Mutating a nanobody against an Allobaculum HTH domain-containing protein

The target was an HTH domain-containing protein from Allobaculum, possibly a single domain of it: MNRNRFSEEQMTALAANPYTKAVFPTTIKFTDEFKAEFLRLYNQGCFPREIFVKLGYDPKIIGESRMSNTAYLISQSRKRHVIKEMKWPDWKAKSGHCAKSSIR

The starting nanobody, numbered sequentially along its chain, was: QVQLVESGGGLAQAGGSLRLSCAASGRTFSTRFMAWFRQPPGKEREFVAAGPRFGGITYYADSVKGRFTISRDNAKNTVYLQMNSLKPEDTAVYYCAAGRYVGSTSPDEYDYWGQGTQVTVSS

Predicted complex (target, then binder):
């Protein structure tokens, strides 16, 4: 079983997502817009799996390991990089929140 | 600088067909997820259909499944809604929308909207 490799069809689908910067057989690179929106939703309490789904990715294609590692790396970038380049969510009227009880 | 322009609305008989078009700027088309909504007379705007840019899952409201088809022409930066087997209850202003999230059925999650095109289905 090829657990961490993308098929050619999967790579084509992943490359079509506007949040994908580049995709290779074992690696996907995300745009800065992906990272910013991911972090915004993550800080609002959304689970990584739901964020990937919301941004157009199939969790079965990405895989749980990649989703967890992506969330870890993005959340650590705030400590290493200057966060001021990312827009903080508007707490008041902003829609787009995930349900906290959502699964996967 | 997002611009969405719907066209193709009009009058149809029940059982007939119409095809709606939504022309988007190239940047909007390449960076956003597109969807169709409609607003029936005297009612709130409701979700109709949404699709990813290439392949992947398409989403339809239960009331239009099997009758409406969303599609796209990437060369023209255009999204289509093919409406078959039209019913009087499909009468509405149809809106094209562009947002940051795929398949959202909530109007609040769409950043840009067209001006709408009227579809009227007579019995």

All structures, and all verdicts on whether binding rose, fell or held, were computed rather than measured.

The first candidate introduced S30L+R100Q into the starting template, and predicted affinity fell sharply. In CDR1, S30 had only grazed target P18. In CDR3, R100 had made a backbone hydrogen bond to target Y19 and a salt bridge to target E37, despite lying near the target's positively charged R40. The mutant could not be placed reliably. Neutral glutamine cannot form the salt bridge, which may explain the loss, although the two mutations were not separated.

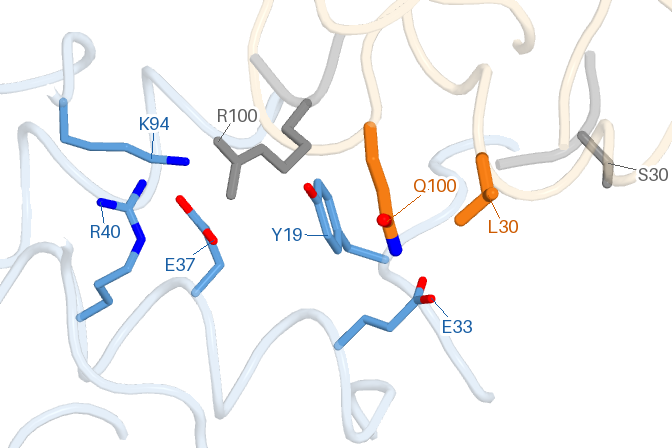
R100Q and S30L are shown with the variant laid onto the earlier pose, old side chains gray, new ones orange, and target residues including Y19, E37 and R40 blue. In every panel, a dashed line is a polar contact in that particular model; only those that persist from model to model count as bonds in the text.

F33W, in CDR1, gave a far poorer predicted binder than the template. F33 had rested against target P18, Y19 and L55, a largely hydrophobic patch well suited to a phenyl ring. With tryptophan no dependable binding arrangement emerged, perhaps because the patch had no room for the larger indole.

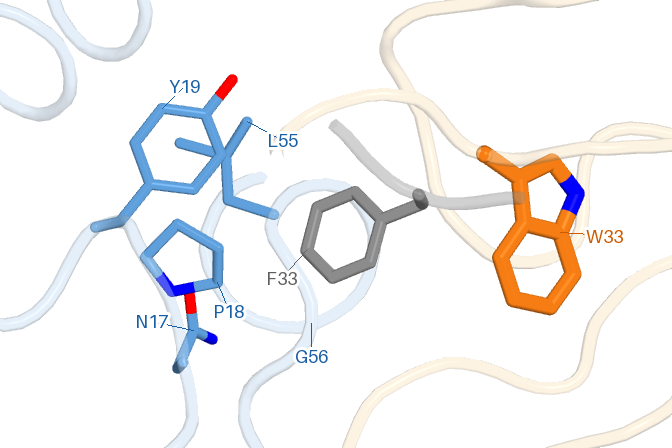
F33W is shown with target N17, P18, Y19, L55 and G56.

F33S was predicted to impair binding severely, and the model settled on no convincing complex. Small, polar serine would be unlikely to cover target P18, Y19 and L55 as phenylalanine had. Together with the tryptophan result, this suggested that the position needed a nonpolar group of a particular size.

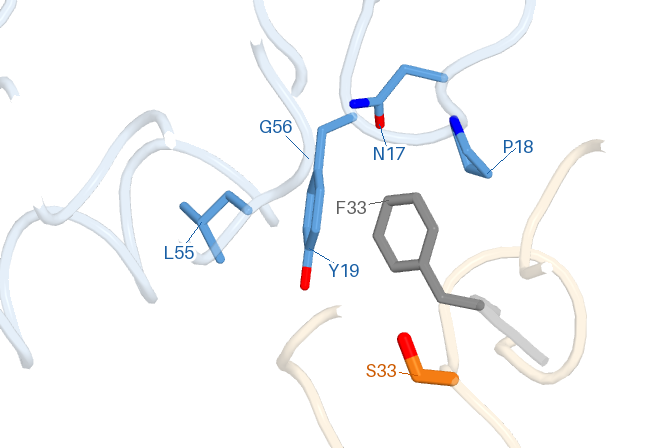
F33S appears beside target N17, P18, Y19, L55 and G56.

With R53K, in CDR2, predicted affinity was about unchanged, and the template was retained. Arginine had hydrogen-bonded to the backbone of target A16 and leaned on P18, whereas lysine lay against target G56. The arginine's particular contacts therefore seemed replaceable, at least by another long, positive side chain that found a contact of its own.

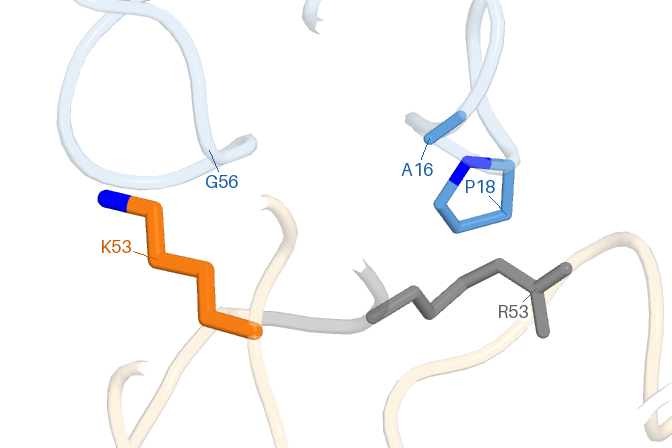
R53K is shown with target A16, P18 and G56.

The candidate carrying D108Y, in CDR3, was inferior to the template by the score. Aspartate had brushed target S95, and tyrosine made similarly faint contact with target K94, while binder Y101 gained packing against target G96. These contacts did not explain the decline, and they showed that an added contact need not bring a better prediction.

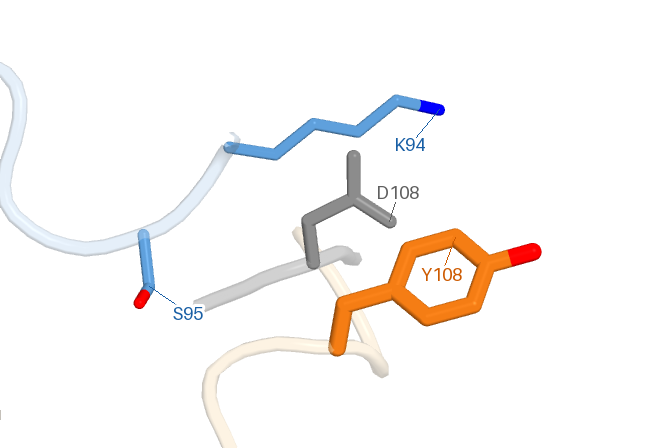
D108Y is shown near target K94 and S95.

D108I left predicted binding essentially level and was not adopted. The marginal contact with target S95 disappeared, and isoleucine found no lasting partner. That a charged residue could give way to a hydrophobic one with so little effect suggested that this position lay at the fringe of the interface.

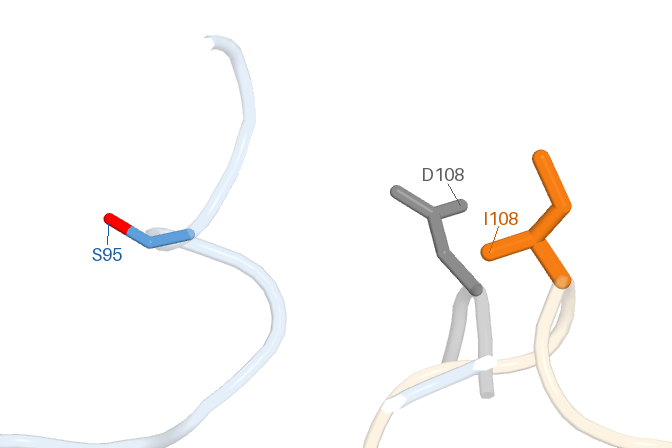
D108I is shown near target S95.

Predicted affinity dropped steeply with T31F+V102E, for which no reliable complex was obtained. Binder T31, in CDR1, had scarcely reached target P18. V102, in CDR3, had packed against target G56 and shared a main-chain hydrogen bond with target K54. Glutamate could in principle keep that bond, but a charge held so close to the target backbone may have been costly to desolvate. The bulky phenylalanine at position 31 could also have been responsible.

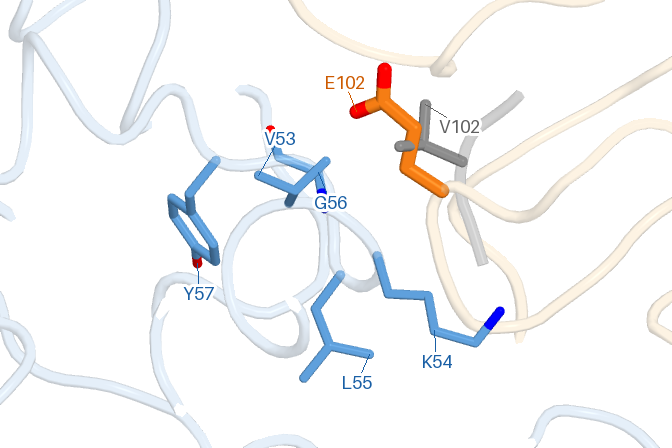
V102E is shown with the variant laid onto the earlier pose, beside target V53, K54, L55, G56 and Y57.

S30L+F33S was far inferior to the template by the score. Its position on the target was uncertain, and it lacked the ring that had covered target P18, Y19 and L55. Because F33S alone had caused a large loss, that mutation was probably sufficient here. Leucine at the peripheral position 30 did not rescue it.

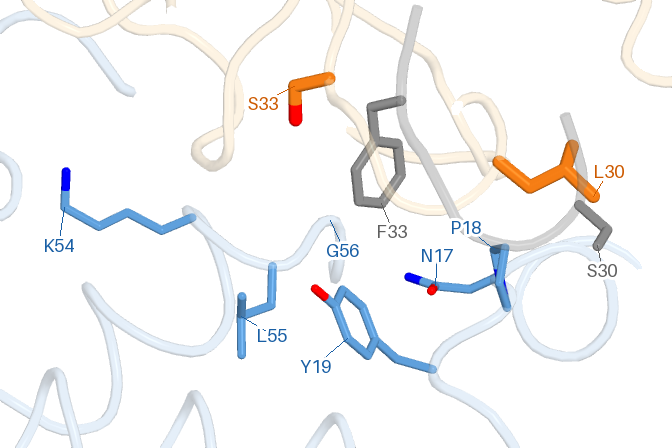
F33S and S30L are shown with target residues including P18, Y19 and L55.

D108N was predicted neither to improve nor to impair binding appreciably, so the template stayed. Asparagine, similar to aspartate in shape but uncharged, lost the light touch on target S95 and made no consistent contact, and the nanobody shifted on the target. As with isoleucine, the negative charge appeared dispensable.

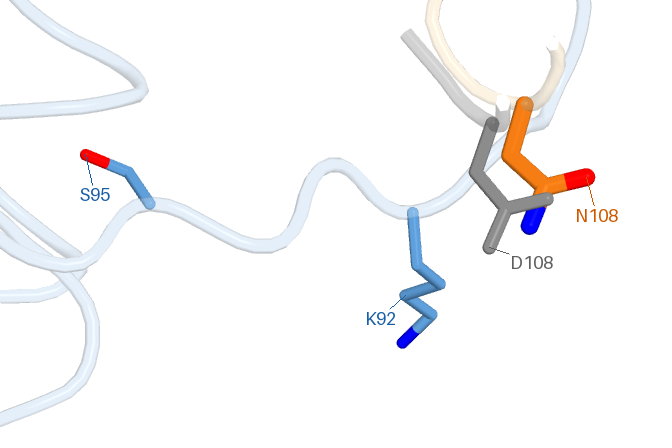
D108N is shown with target K92 and S95.

Y101W, in CDR3, produced a much poorer predicted binder. Y101 had hydrogen-bonded to target E37 and R40 while packing against E37, L41, K54 and L55, all in the target's helices. The tryptophan variant had no well-defined placement. Its larger ring lacks the hydroxyl, which can both donate and accept hydrogen bonds, so it probably matched neither the shape nor the polarity of this site.

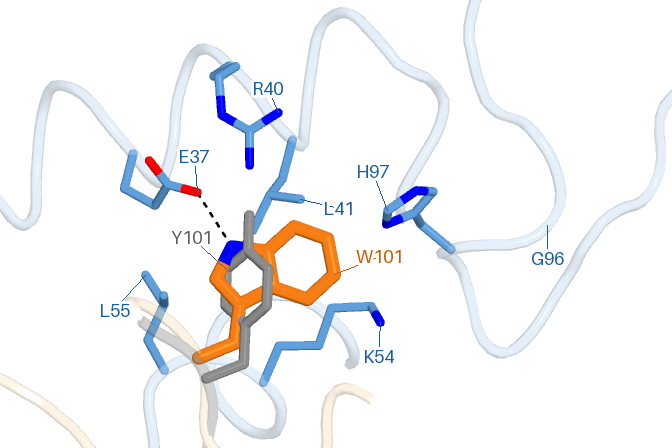
Y101W is shown among target residues including E37, R40, L41, K54 and L55.

F54Y+D108T was predicted to improve binding, and this candidate became the template. In CDR2, F54 had packed against target A16, whereas Y54 lay against target E9, T12 and A13 and hydrogen-bonded to E9, an interaction unavailable to a phenyl side chain. T108 only skimmed target K94, and binder F33 gained contact with target G56. The contacts changed most at position 54, but neither mutation was tested alone, so the gain belonged to the pair.

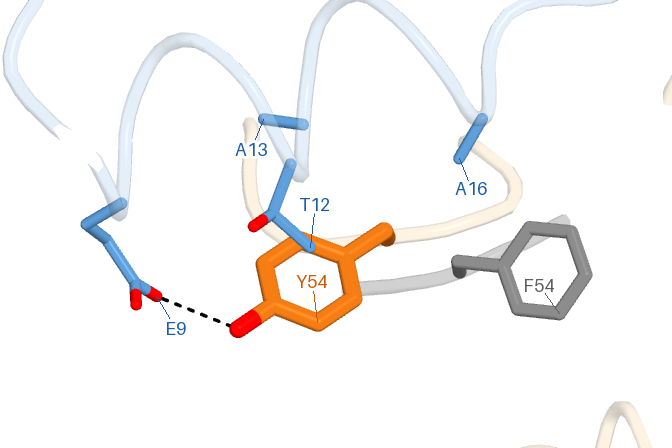
F54Y is shown with target E9, T12, A13 and A16.

On the new template, Y54E+Y101I lowered predicted affinity greatly and yielded no trustworthy arrangement. Glutamate put a negative charge where tyrosine had bonded to target E9, which could have caused repulsion. Isoleucine at position 101 remained hydrophobic but could not supply the side-chain hydrogen bonds to target E37 and R40. Either change, or both, might account for the result.

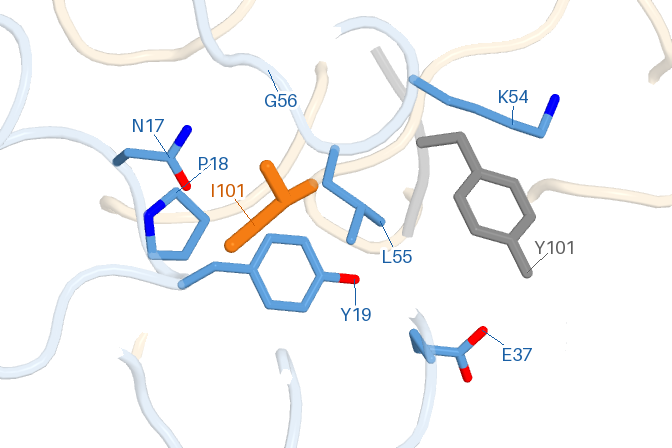
Y101I is shown with the variant laid onto the earlier pose, near target residues including Y19, E37, K54 and L55.

R100Y+T108Y was far inferior by the score. In the template, R100 had made a backbone hydrogen bond to target Y19. The mutant sat on the target differently, with Y100 against target M11, V23, F24 and P25 and a main-chain hydrogen bond to V23, while Y108 had no stable partner in place of threonine's faint contact with target K94. The new contacts apparently did not compensate for leaving the original arrangement, though the share of each mutation remained unknown.

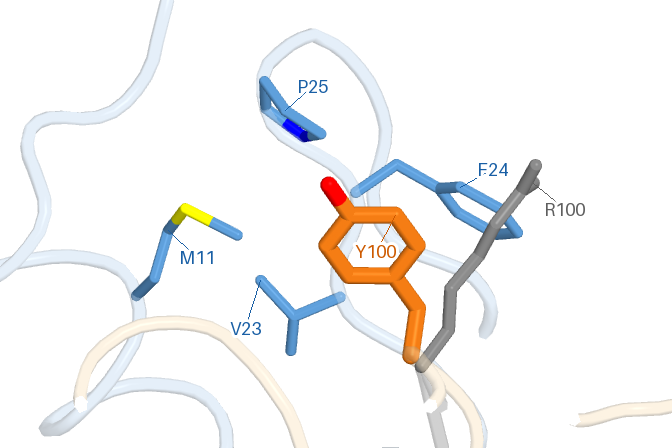
R100Y is shown with the old binder laid onto the new pose, beside target M11, V23, F24 and P25.

A large fall in predicted affinity followed F33Y+Y101R, and the complex could not be modelled with confidence. The first mutation added a hydroxyl to a ring that had nestled against target P18, Y19, L55 and G56. The second replaced the tyrosine that bridged target E37 and R40 with a flexible cation, which might pair with E37 but could be repelled by R40. With both changed, tolerance for F33Y alone could not be judged.

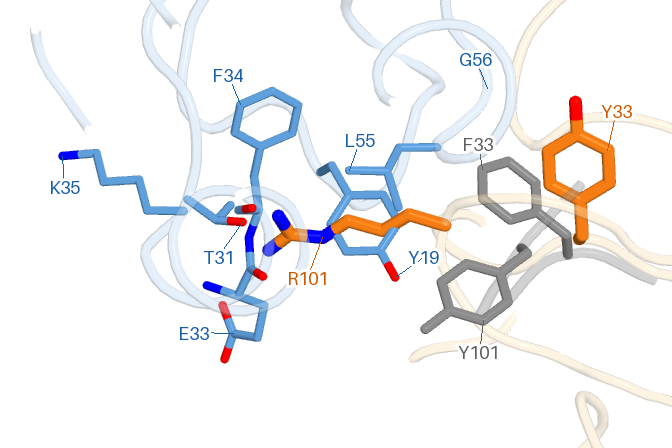
Y101R and F33Y are shown with the variant laid onto the earlier pose, near target residues including Y19, E33, L55 and G56.

Y54V gave a better predicted binder and was carried forward, together with T108, as the template. Valine gave up the tyrosine's contacts with target E9, T12 and A13, including the hydrogen bond, and packed against target N17. Packing was also lost between binder F33 and target G56, and between binder R53 and target A16. The contacts offered no clear reason for the gain. A compact nonpolar group may have fitted more easily beside the target loop, and the bond to E9 was evidently not required.

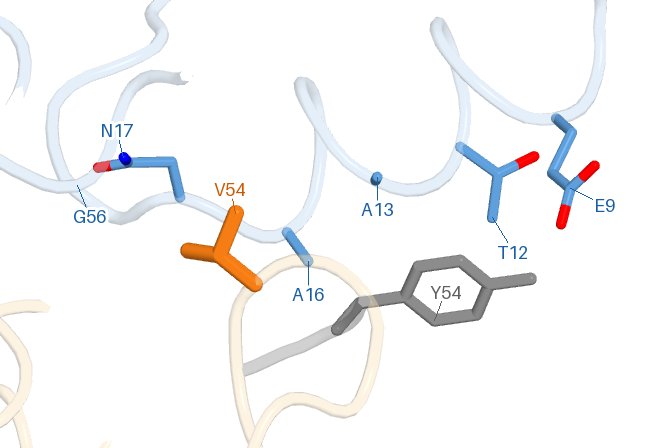
Y54V is shown with target residues including E9, T12, A13, A16 and N17.

Y101F was predicted to impair binding heavily relative to this template. Phenylalanine still lay against target K54 and L55 and also reached L41 and G96, but it lost the packing with target E37 and the hydrogen bonds to E37 and R40. Since the mutation removed only a hydroxyl, it gave the clearest evidence that those polar interactions mattered and that aromatic packing alone could not replace them.

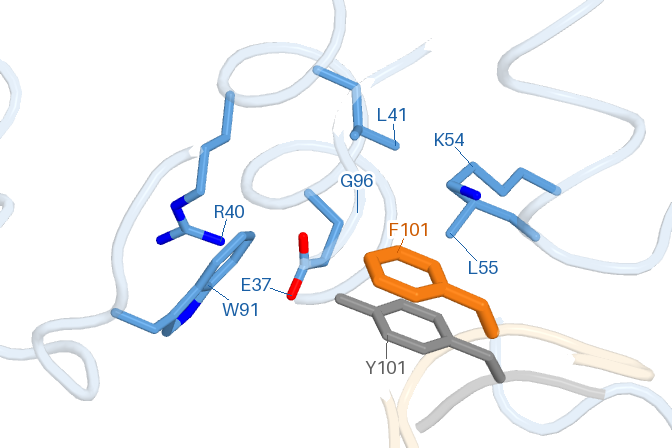
Y101F is shown among target residues including E37, R40, L41, K54, L55 and G96.

With Y101G, predicted affinity fell far below that of the template, and no credible placement was found. Glycine removed both the hydroxyl that had engaged target E37 and R40 and the ring that had rested on target K54 and L55. It may also have made CDR3 more flexible.

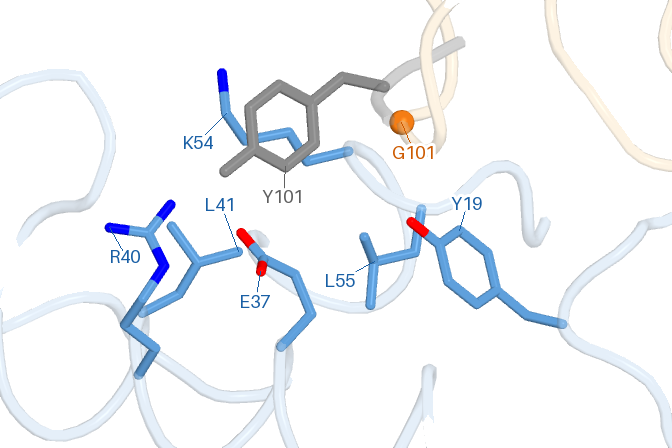
Y101G is shown with the variant laid onto the earlier pose, beside target Y19, E37, R40, L41, K54 and L55.

G55S+Y101W was a much poorer predicted binder than the template, with an unresolved position on the target. Binder G55, in CDR2, had made only glancing contact with target A13. Y101W had already been damaging by itself in the starting nanobody, so loss of the tyrosine was the likelier cause, and the effect of serine remained unknown.

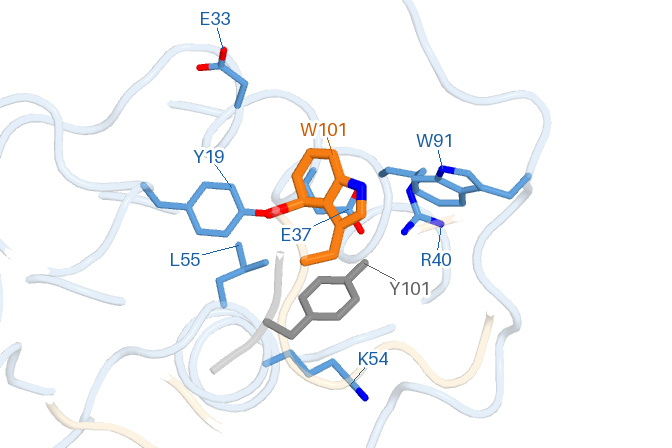
Y101W is shown with target residues including E37, R40, K54 and L55.

The best design overall differed from the start by F54V+D108T. It was a far better predicted binder than the starting nanobody, although its interface was modelled with only moderate confidence. Its sequence was: QVQLVESGGGLAQAGGSLRLSCAASGRTFSTRFMAWFRQPPGKEREFVAAGPRVGGITYYADSVKGRFTISRDNAKNTVYLQMNSLKPEDTAVYYCAAGRYVGSTSPTEYDYWGQGTQVTVSS

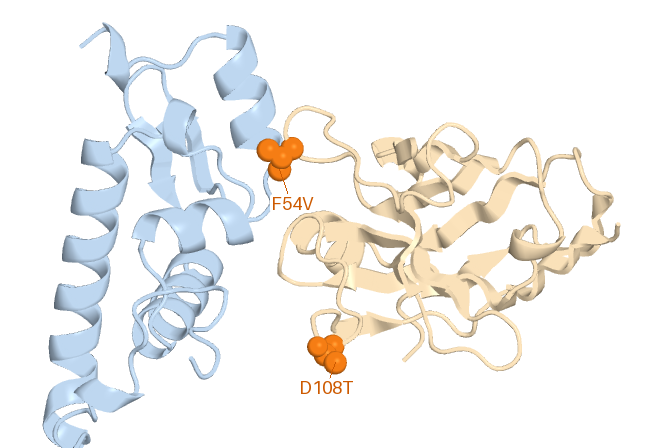
The whole final complex is shown with the target pale blue, the binder pale orange, and the side chains changed by F54V+D108T as orange spheres.

Against this target, the predictions favored an interface built on two aromatic binder residues. Position 101 called for tyrosine, with its ring against target K54 and L55 and its hydroxyl available to target E37 and R40. Position 33 did best with phenylalanine over target P18, Y19 and L55. Around them, binder R100 bonded to target Y19 and E37, V102 paired with the backbone of target K54, and E109 formed a salt bridge with that lysine. These three were reasonable to keep, though R100 and V102 were changed only in double mutants and E109 was never varied.

The predictions left more freedom elsewhere on the binder. Position 53 accepted arginine or lysine, and position 54 favored compact, nonpolar valine over tyrosine. Position 108 tolerated isoleucine or asparagine and held threonine in the best design. The changes to avoid, by the same predictions, were tyrosine at 108, a much larger or smaller side chain at 33, and every tested replacement of Y101, even one that removed only its hydroxyl.